# Redesigning a minibinder for a transcriptional regulator that senses organic peroxides

Target sequence: MTDELALDKQLCFALYAASRATTAVYRPLLDELGLTYPQYLVMLVLWERDGRGVREIGDELDLDTGTLSPLLKRMEGLGLLERRRQSDDERRVLIHLTDAGHDLHEPALAVPRRLAGCSGLPTEELLALRSTLKRLTLELRSGATPTDDSTTSSTYTGRNP

Starting binder: MKEKIKKLGVSKETEELIEEAVEFFQEYVDQLEDEEELEDFLEFIKEFVESALEKGEKPEEFRDRFIYGPEGEMFISEFIKEKKKEKKKKQ

Backbone model:
């Protein structure tokens, strides 16, 4: 018997459940850092390499610049980062961490370490899972391109009684 | 609710997008306990809407990307959690 619709065979639910479990692990640690999850993601990008353009950060986080700009403005108001305009190009705004933003790096190490410790999985499996998830995301975005622009409806000859 | 959105002093396009966001995220909005939290929420949404429109994003594109897409829920759910934490600390 094929249980194609059994809940424990549904990739969508597995992703949903893992995301919720991961967030539950992160939240108290992010609370101690004073960061929301989107703010934490921006910090991760800047801790790796400071002085990034707004579009560059958005590309890393898969966030539209229209969403990212208000987030960065709020983080600047919290004293975590500064937006600096390049003198020759108004569109090229670089984002730099403040001292306060840099100082959060060390205590933030607890976040990925707690997830790894709670998961019960070896580091190699976590890395492989992350790589597989990245590939899945990329493939699904390619498939989200409209594929039926010229064959919408009635091209499929199946009949519904 | 419409009167509160009008008090933000924004364009009609922005008013309509904020109204749609409130309607779409009603389950989160219902968790806001007082008028001050609701006003803060409306200002929060306004920032995303205005940033998008200022960059030339069409209202339909914003709806699909932020309201109906995954970006909005992430930010809105975190906003609600922050408000609940602020209320707990004051008590």

Every structure here is computed, and each binding outcome is a prediction drawn from the modeled interface, not a measurement.

## Step 1: Ala52→Glu, Glu78→Ser, Lys81→Met

Q: What do Ala52→Glu in the binder's helix 3 and Glu78→Ser and Lys81→Met in helix 5 do together?

A: Predicted binding is reduced, so the starting design remains the baseline. There, Ala52 grazes target Gly66, Glu78 rests against target Thr36, and Lys81 lies against target Arg27. The variant cannot be placed reliably on the target, leaving the cause unclear.

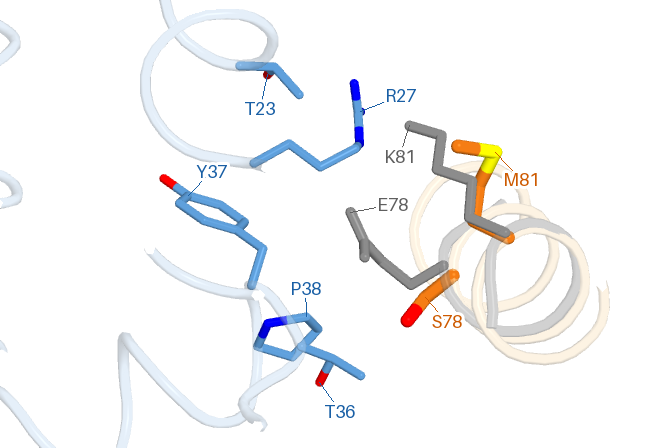
Glu78→Ser and Lys81→Met overlaid on the earlier pose near target Arg27 and Thr36, with old side chains gray, new ones orange and target residues blue. Each close-up shows one of several predicted models, with close polar atoms joined by dashes; the text counts only contacts that most of the models share.

## Step 2: Glu71→Tyr

Q: How does an aromatic ring fare in helix 5, with Glu71→Tyr?

A: The predicted effect is negative. Glu71 sits against target Leu63 and Thr67, hydrogen bonding to Thr67 and the target's Asp64 backbone. The variant's pose is uncertain, but a bulky tyrosine probably cannot reproduce the carboxylate's bonds.

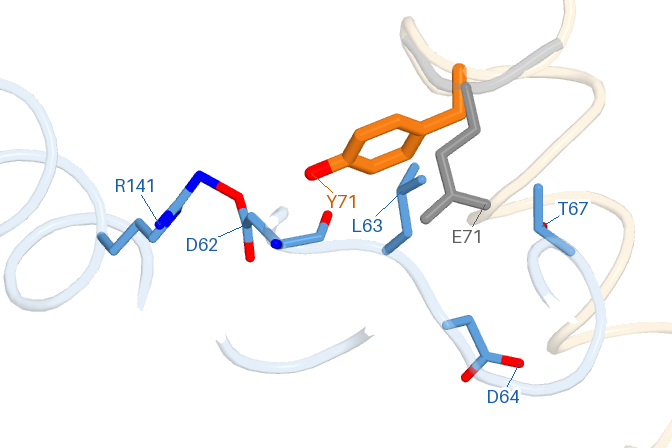
Glu71→Tyr overlaid on the earlier pose, beside target Leu63, Asp64 and Thr67.

## Step 3: Lys81→Glu

Q: What follows from reversing a charge in helix 5 with Lys81→Glu?

A: Predicted binding is greatly improved, and this becomes the baseline. Lys81 holds its positive charge against target Arg27, which is also positive. Glu81 only brushes that arginine, but the binder's Glu78 gains a salt bridge to it. The likely benefit is relief from repulsion, which lets Arg27 pair with a nearby acid.

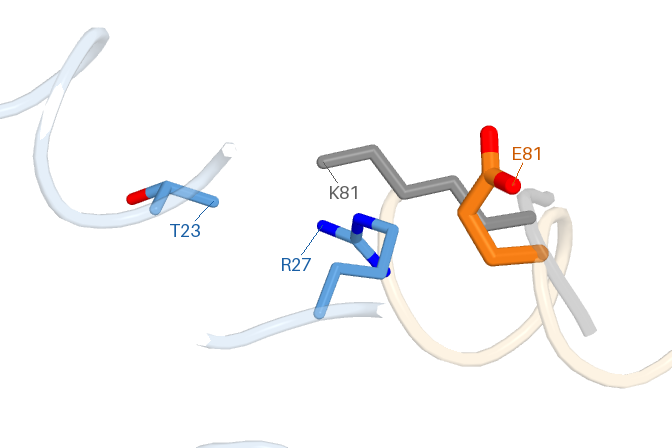
Lys81→Glu with target Thr23 and Arg27.

## Step 4: Phe44→Tyr, Phe48→Leu

Q: What happens when two helix 3 phenylalanines change, through Phe44→Tyr and Phe48→Leu?

A: The pair is predicted to impair binding. Position 44 switches from target Arg74 to Pro70. Phe48 lies against target Thr67 and Pro70, whereas the smaller leucine hardly reaches them, and the binder's Ser51 loses its hydrogen bond to the target's Gly66 backbone. Looser packing along helix 3 seems to outweigh new contacts made by the binder's Glu78, though neither mutation can be singled out.

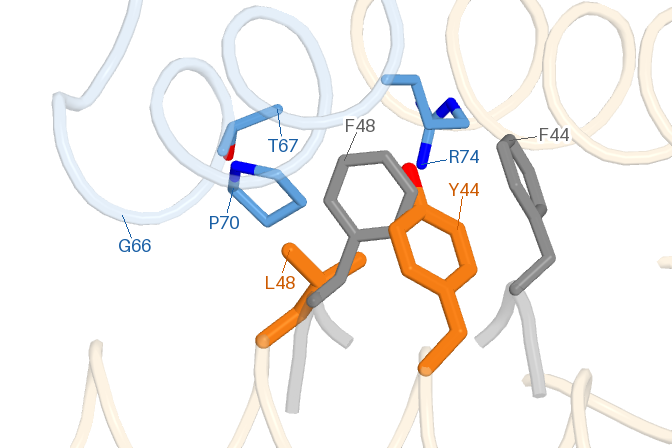
Phe44→Tyr and Phe48→Leu near target Thr67, Pro70 and Arg74.

## Step 5: Phe75→Tyr

Q: What does adding a hydroxyl in helix 5, Phe75→Tyr, do?

A: Predicted binding is sharply reduced. Phe75 nestles among target Pro38, Leu63, Thr67 and Leu71. A hydroxyl may be costly to bury in this largely nonpolar patch, at least in this baseline, but there is no dependable pose to confirm it.

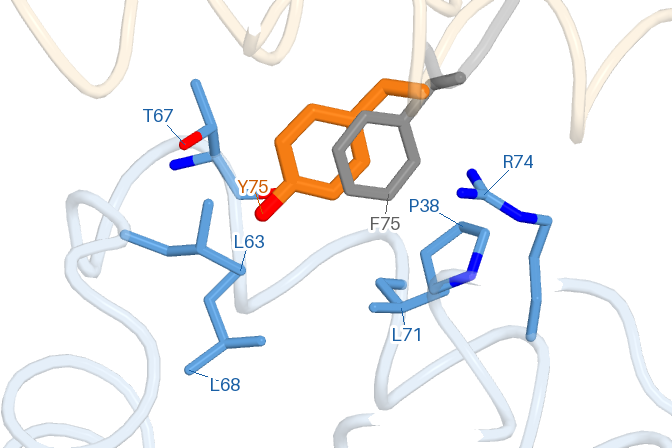
Phe75→Tyr among target Pro38, Leu63, Thr67 and Leu71.

## Step 6: Glu47→Tyr, Phe66→Tyr

Q: How about Glu47→Tyr in helix 3 with Phe66→Tyr in helix 4?

A: The predicted effect is strongly negative. Glu47 forms a salt bridge with target Arg74, while Phe66 just skims target Thr67. Neutral tyrosine cannot keep that bridge, a plausible cost, although the variant's placement is unresolved and either mutation could contribute.

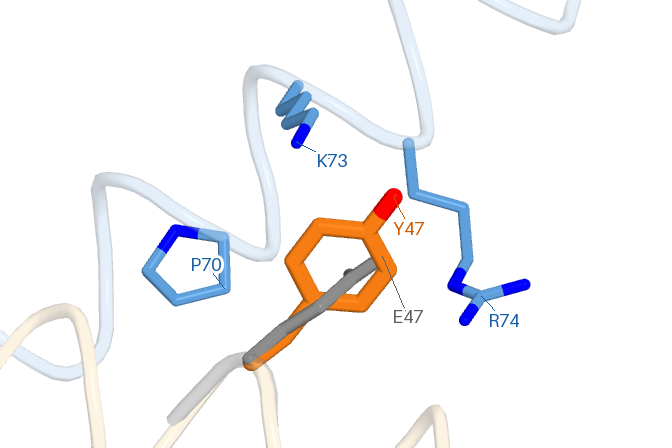
Glu47→Tyr overlaid on the earlier pose, near target Pro70, Lys73 and Arg74.

## Step 7: Glu27→Gln, Glu71→Asp, Glu81→Lys

Q: What comes of combining Glu27→Gln in helix 2 with Glu71→Asp and Glu81→Lys?

A: Together they are predicted to impair binding severely, and no trustworthy pose emerges. The binder's Glu27 has no lasting target contact. Its Asp71 may be too short for the hydrogen bonds to target Asp64 and Thr67, while Lys81 undoes step 3 and presumably restores the repulsion with target Arg27.

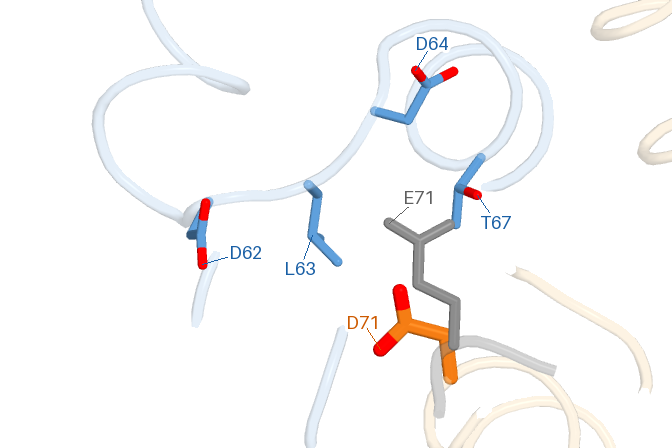
Glu71→Asp beside target Leu63, Asp64 and Thr67.

## Step 8: Glu78→Gln

Q: What if Glu78→Gln keeps the side chain's shape but removes its charge?

A: Predicted binding is reduced. Gln78 still rests against target Thr36 and Pro38, but the salt bridge to target Arg27 disappears. Since the packing survives, the charge itself appears to matter.

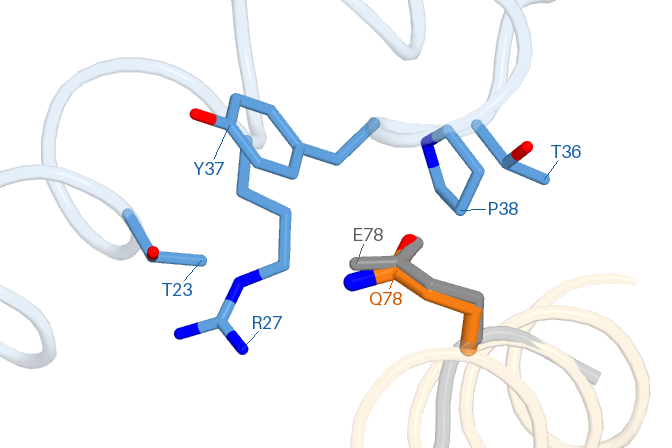
Glu78→Gln with target Arg27, Thr36 and Pro38.

## Step 9: Phe44→Leu

Q: How does helix 3 respond to Phe44→Leu alone?

A: The mutation has a negative predicted effect. Phe44 lies against target Arg74, whereas leucine keeps no consistent contact with the target. An aromatic face suits arginine's flat, positive end, and leucine probably lacks both that chemistry and the reach.

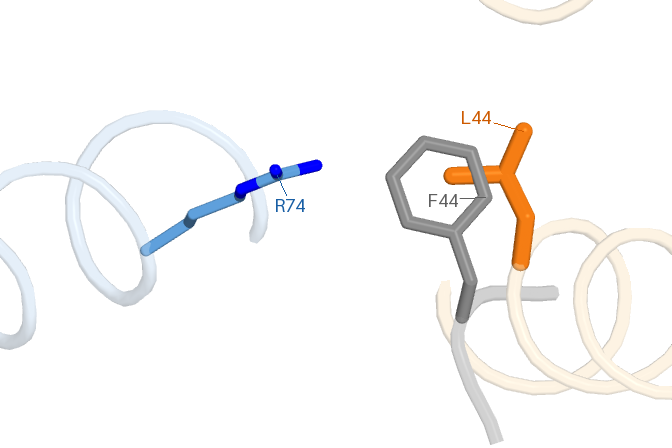
Phe44→Leu beside target Arg74.

## Step 10: Glu71→Lys

Q: What does another charge reversal in helix 5, Glu71→Lys, bring?

A: Predicted binding is greatly reduced, and the variant's position on the target is uncertain. Glutamate can accept hydrogen bonds from target Thr67 and the Asp64 backbone. Lysine's side chain only donates them, so it probably cannot stand in, even with target acids nearby.

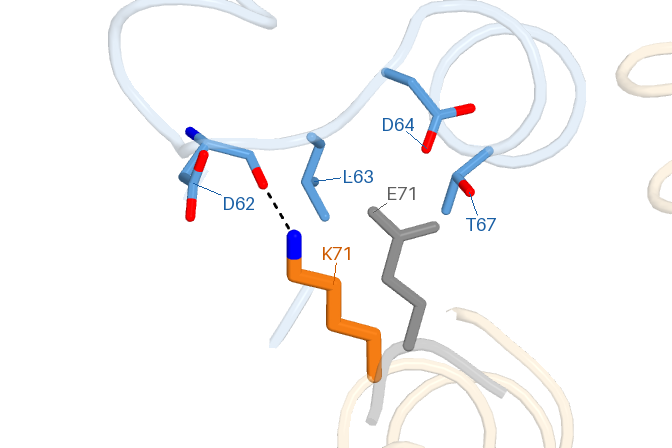
Glu71→Lys near target Asp62, Asp64 and Thr67.

## Step 11: Glu47→Asp, Lys55→His, Phe75→Tyr

Q: How do Glu47→Asp and Lys55→His in helix 3 combine with Phe75→Tyr?

A: Their predicted effect is strongly negative. In the baseline, Glu47 pairs with target Arg74, while Lys55 forms a salt bridge with target Asp64 and a hydrogen bond with target Thr65. The new contacts cannot be read reliably. Phe75→Tyr alone causes a large drop in this baseline, so the result says little about the other mutations.

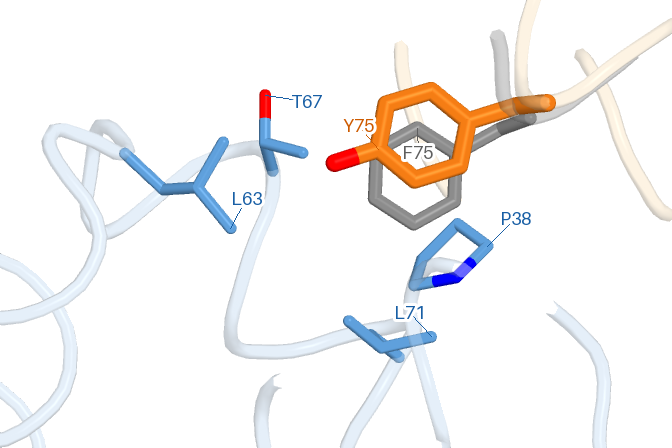
Phe75→Tyr with target Pro38, Leu63, Thr67 and Leu71.

## Step 12: Ala52→Tyr, Glu71→Leu, Glu78→Thr

Q: What is the effect of Ala52→Tyr, Glu71→Leu and Glu78→Thr?

A: They are predicted to impair binding severely. Leucine cannot make Glu71's hydrogen bonds, threonine cannot form Glu78's salt bridge, and tyrosine adds bulk near target Gly66. Without a credible pose, any of these could be responsible.

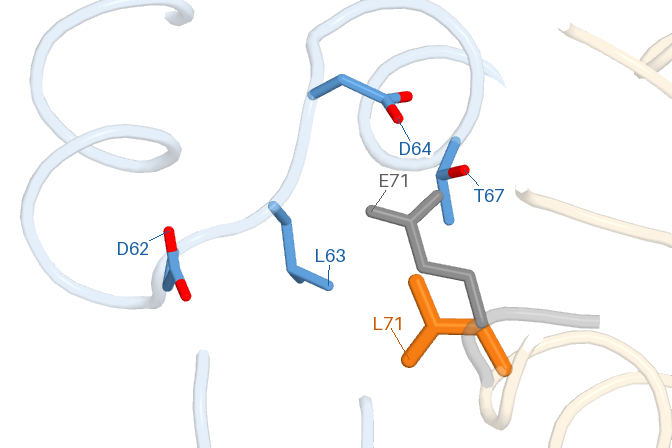
Glu71→Leu beside target Leu63, Asp64 and Thr67.

## Step 13: Lys55→His, Glu57→Gln

Q: What happens when Lys55→His is paired with Glu57→Gln in the loop after helix 3?

A: Predicted binding is improved, and both mutations join the baseline. His55 gives up lysine's salt bridge and hydrogen bond but sits against target Thr65 and Gly66. Glu57 places a negative charge near target Asp64, whereas Gln57 hydrogen bonds to it. Elsewhere, the binder's Phe66 settles against target Thr67 as its Arg65 loses a hydrogen bond there. Trading repulsion for a hydrogen bond may drive the gain, but neither mutation is tested alone.

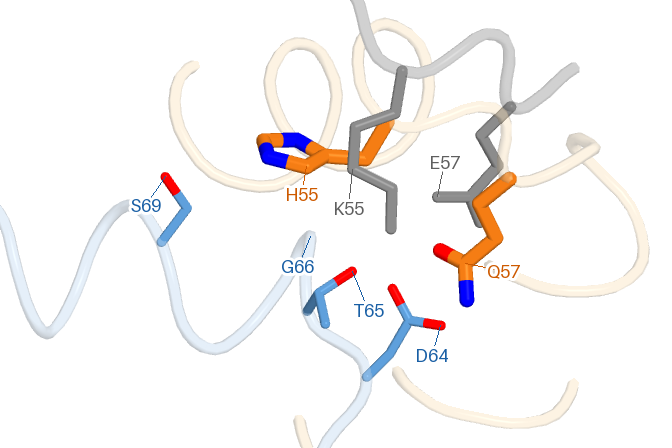
Lys55→His and Glu57→Gln near target Asp64, Thr65 and Gly66.

## Step 14: Phe75→Tyr

Q: How does Phe75→Tyr fare in this new baseline?

A: Predicted binding is reduced, though less steeply than in step 5. Tyr75 hydrogen bonds to the target's Thr67 backbone but loses contact with target Leu63. Packing also lapses between the binder's Glu71 and target Thr67, and between the binder's Met74 and target Tyr37. The new bond apparently does not repay those losses.

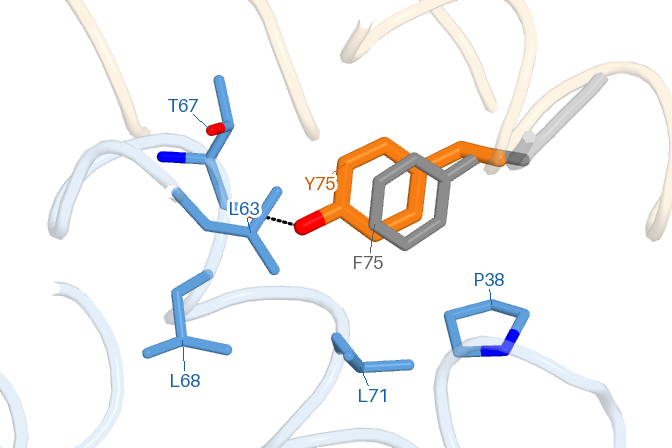
Phe75→Tyr amid target Pro38, Leu63, Thr67 and Leu71.

## Step 15: Asp64→Lys, Phe75→Tyr, Glu81→Tyr

Q: What if Phe75→Tyr comes with Glu81→Tyr and, in the binder's helix 4, Asp64→Lys?

A: The predicted effect is positive, and all three are kept. Binder position 64 makes no persistent target contact before or after. Tyr75 again bonds to the target's Thr67 backbone and lets go of Leu63. Glu81 by now rests against target Arg27; Tyr81 keeps that contact and adds packing and a hydrogen bond with target Asp31. The binder's Ser77 backbone also bonds to Arg27, and its Phe62 meets target Thr67.

Since Phe75→Tyr alone is unfavorable, its companions appear to compensate. The contacts point toward Tyr81, but a contribution from Lys64 cannot be excluded.

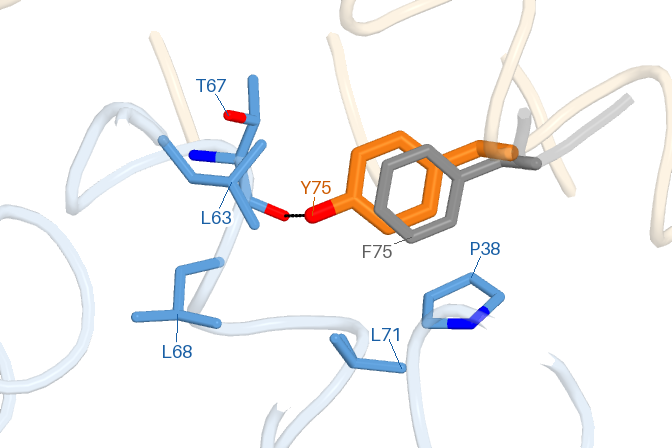
Phe75→Tyr alongside target Pro38, Leu63, Thr67 and Leu71.

## The resulting design

The best design comes from step 15, with predicted binding greatly improved over the start and a confidently modeled interface. It carries Lys55→His, Glu57→Gln, Asp64→Lys, Phe75→Tyr and Lys81→Tyr.

Final binder: MKEKIKKLGVSKETEELIEEAVEFFQEYVDQLEDEEELEDFLEFIKEFVESALEHGQKPEEFRKRFIYGPEGEMYISEFIYEKKKEKKKKQ

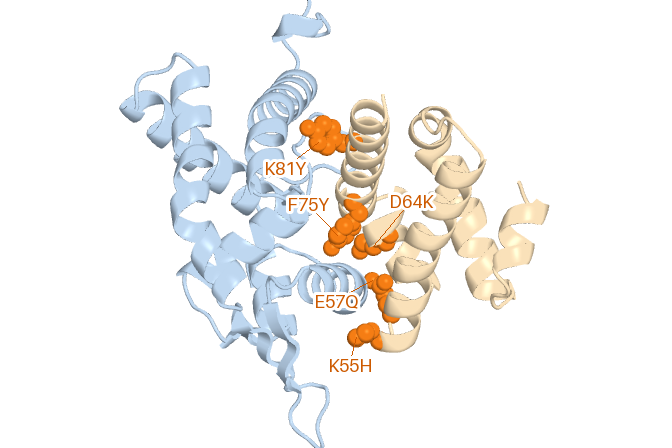
The final complex, with the target pale blue, the binder pale orange and side chains that differ from the start as orange spheres.

## What this target wants

On the binder's helix 5, the predictions favor glutamate at 71 for hydrogen bonds to target Thr67 and the Asp64 backbone, and glutamate at 78 for a salt bridge to target Arg27. Position 75 supplies a ring against target Pro38 and Leu71, with phenylalanine preferred to tyrosine in direct comparisons. At 81, glutamate is favored over lysine, and tyrosine, as part of a favorable combination, reaches target Asp31.

On helix 3, the favored designs keep Phe44 and Glu47 against target Arg74, and Phe48 against target Thr67 and Pro70. The binder's His55 and Gln57 together suit the target's stretch from Asp64 to Gly66.

The predictions argue against putting a positive charge beside target Arg27, replacing the binder's Glu71, neutralizing its Glu78, or trading its helix 3 interface rings for leucine.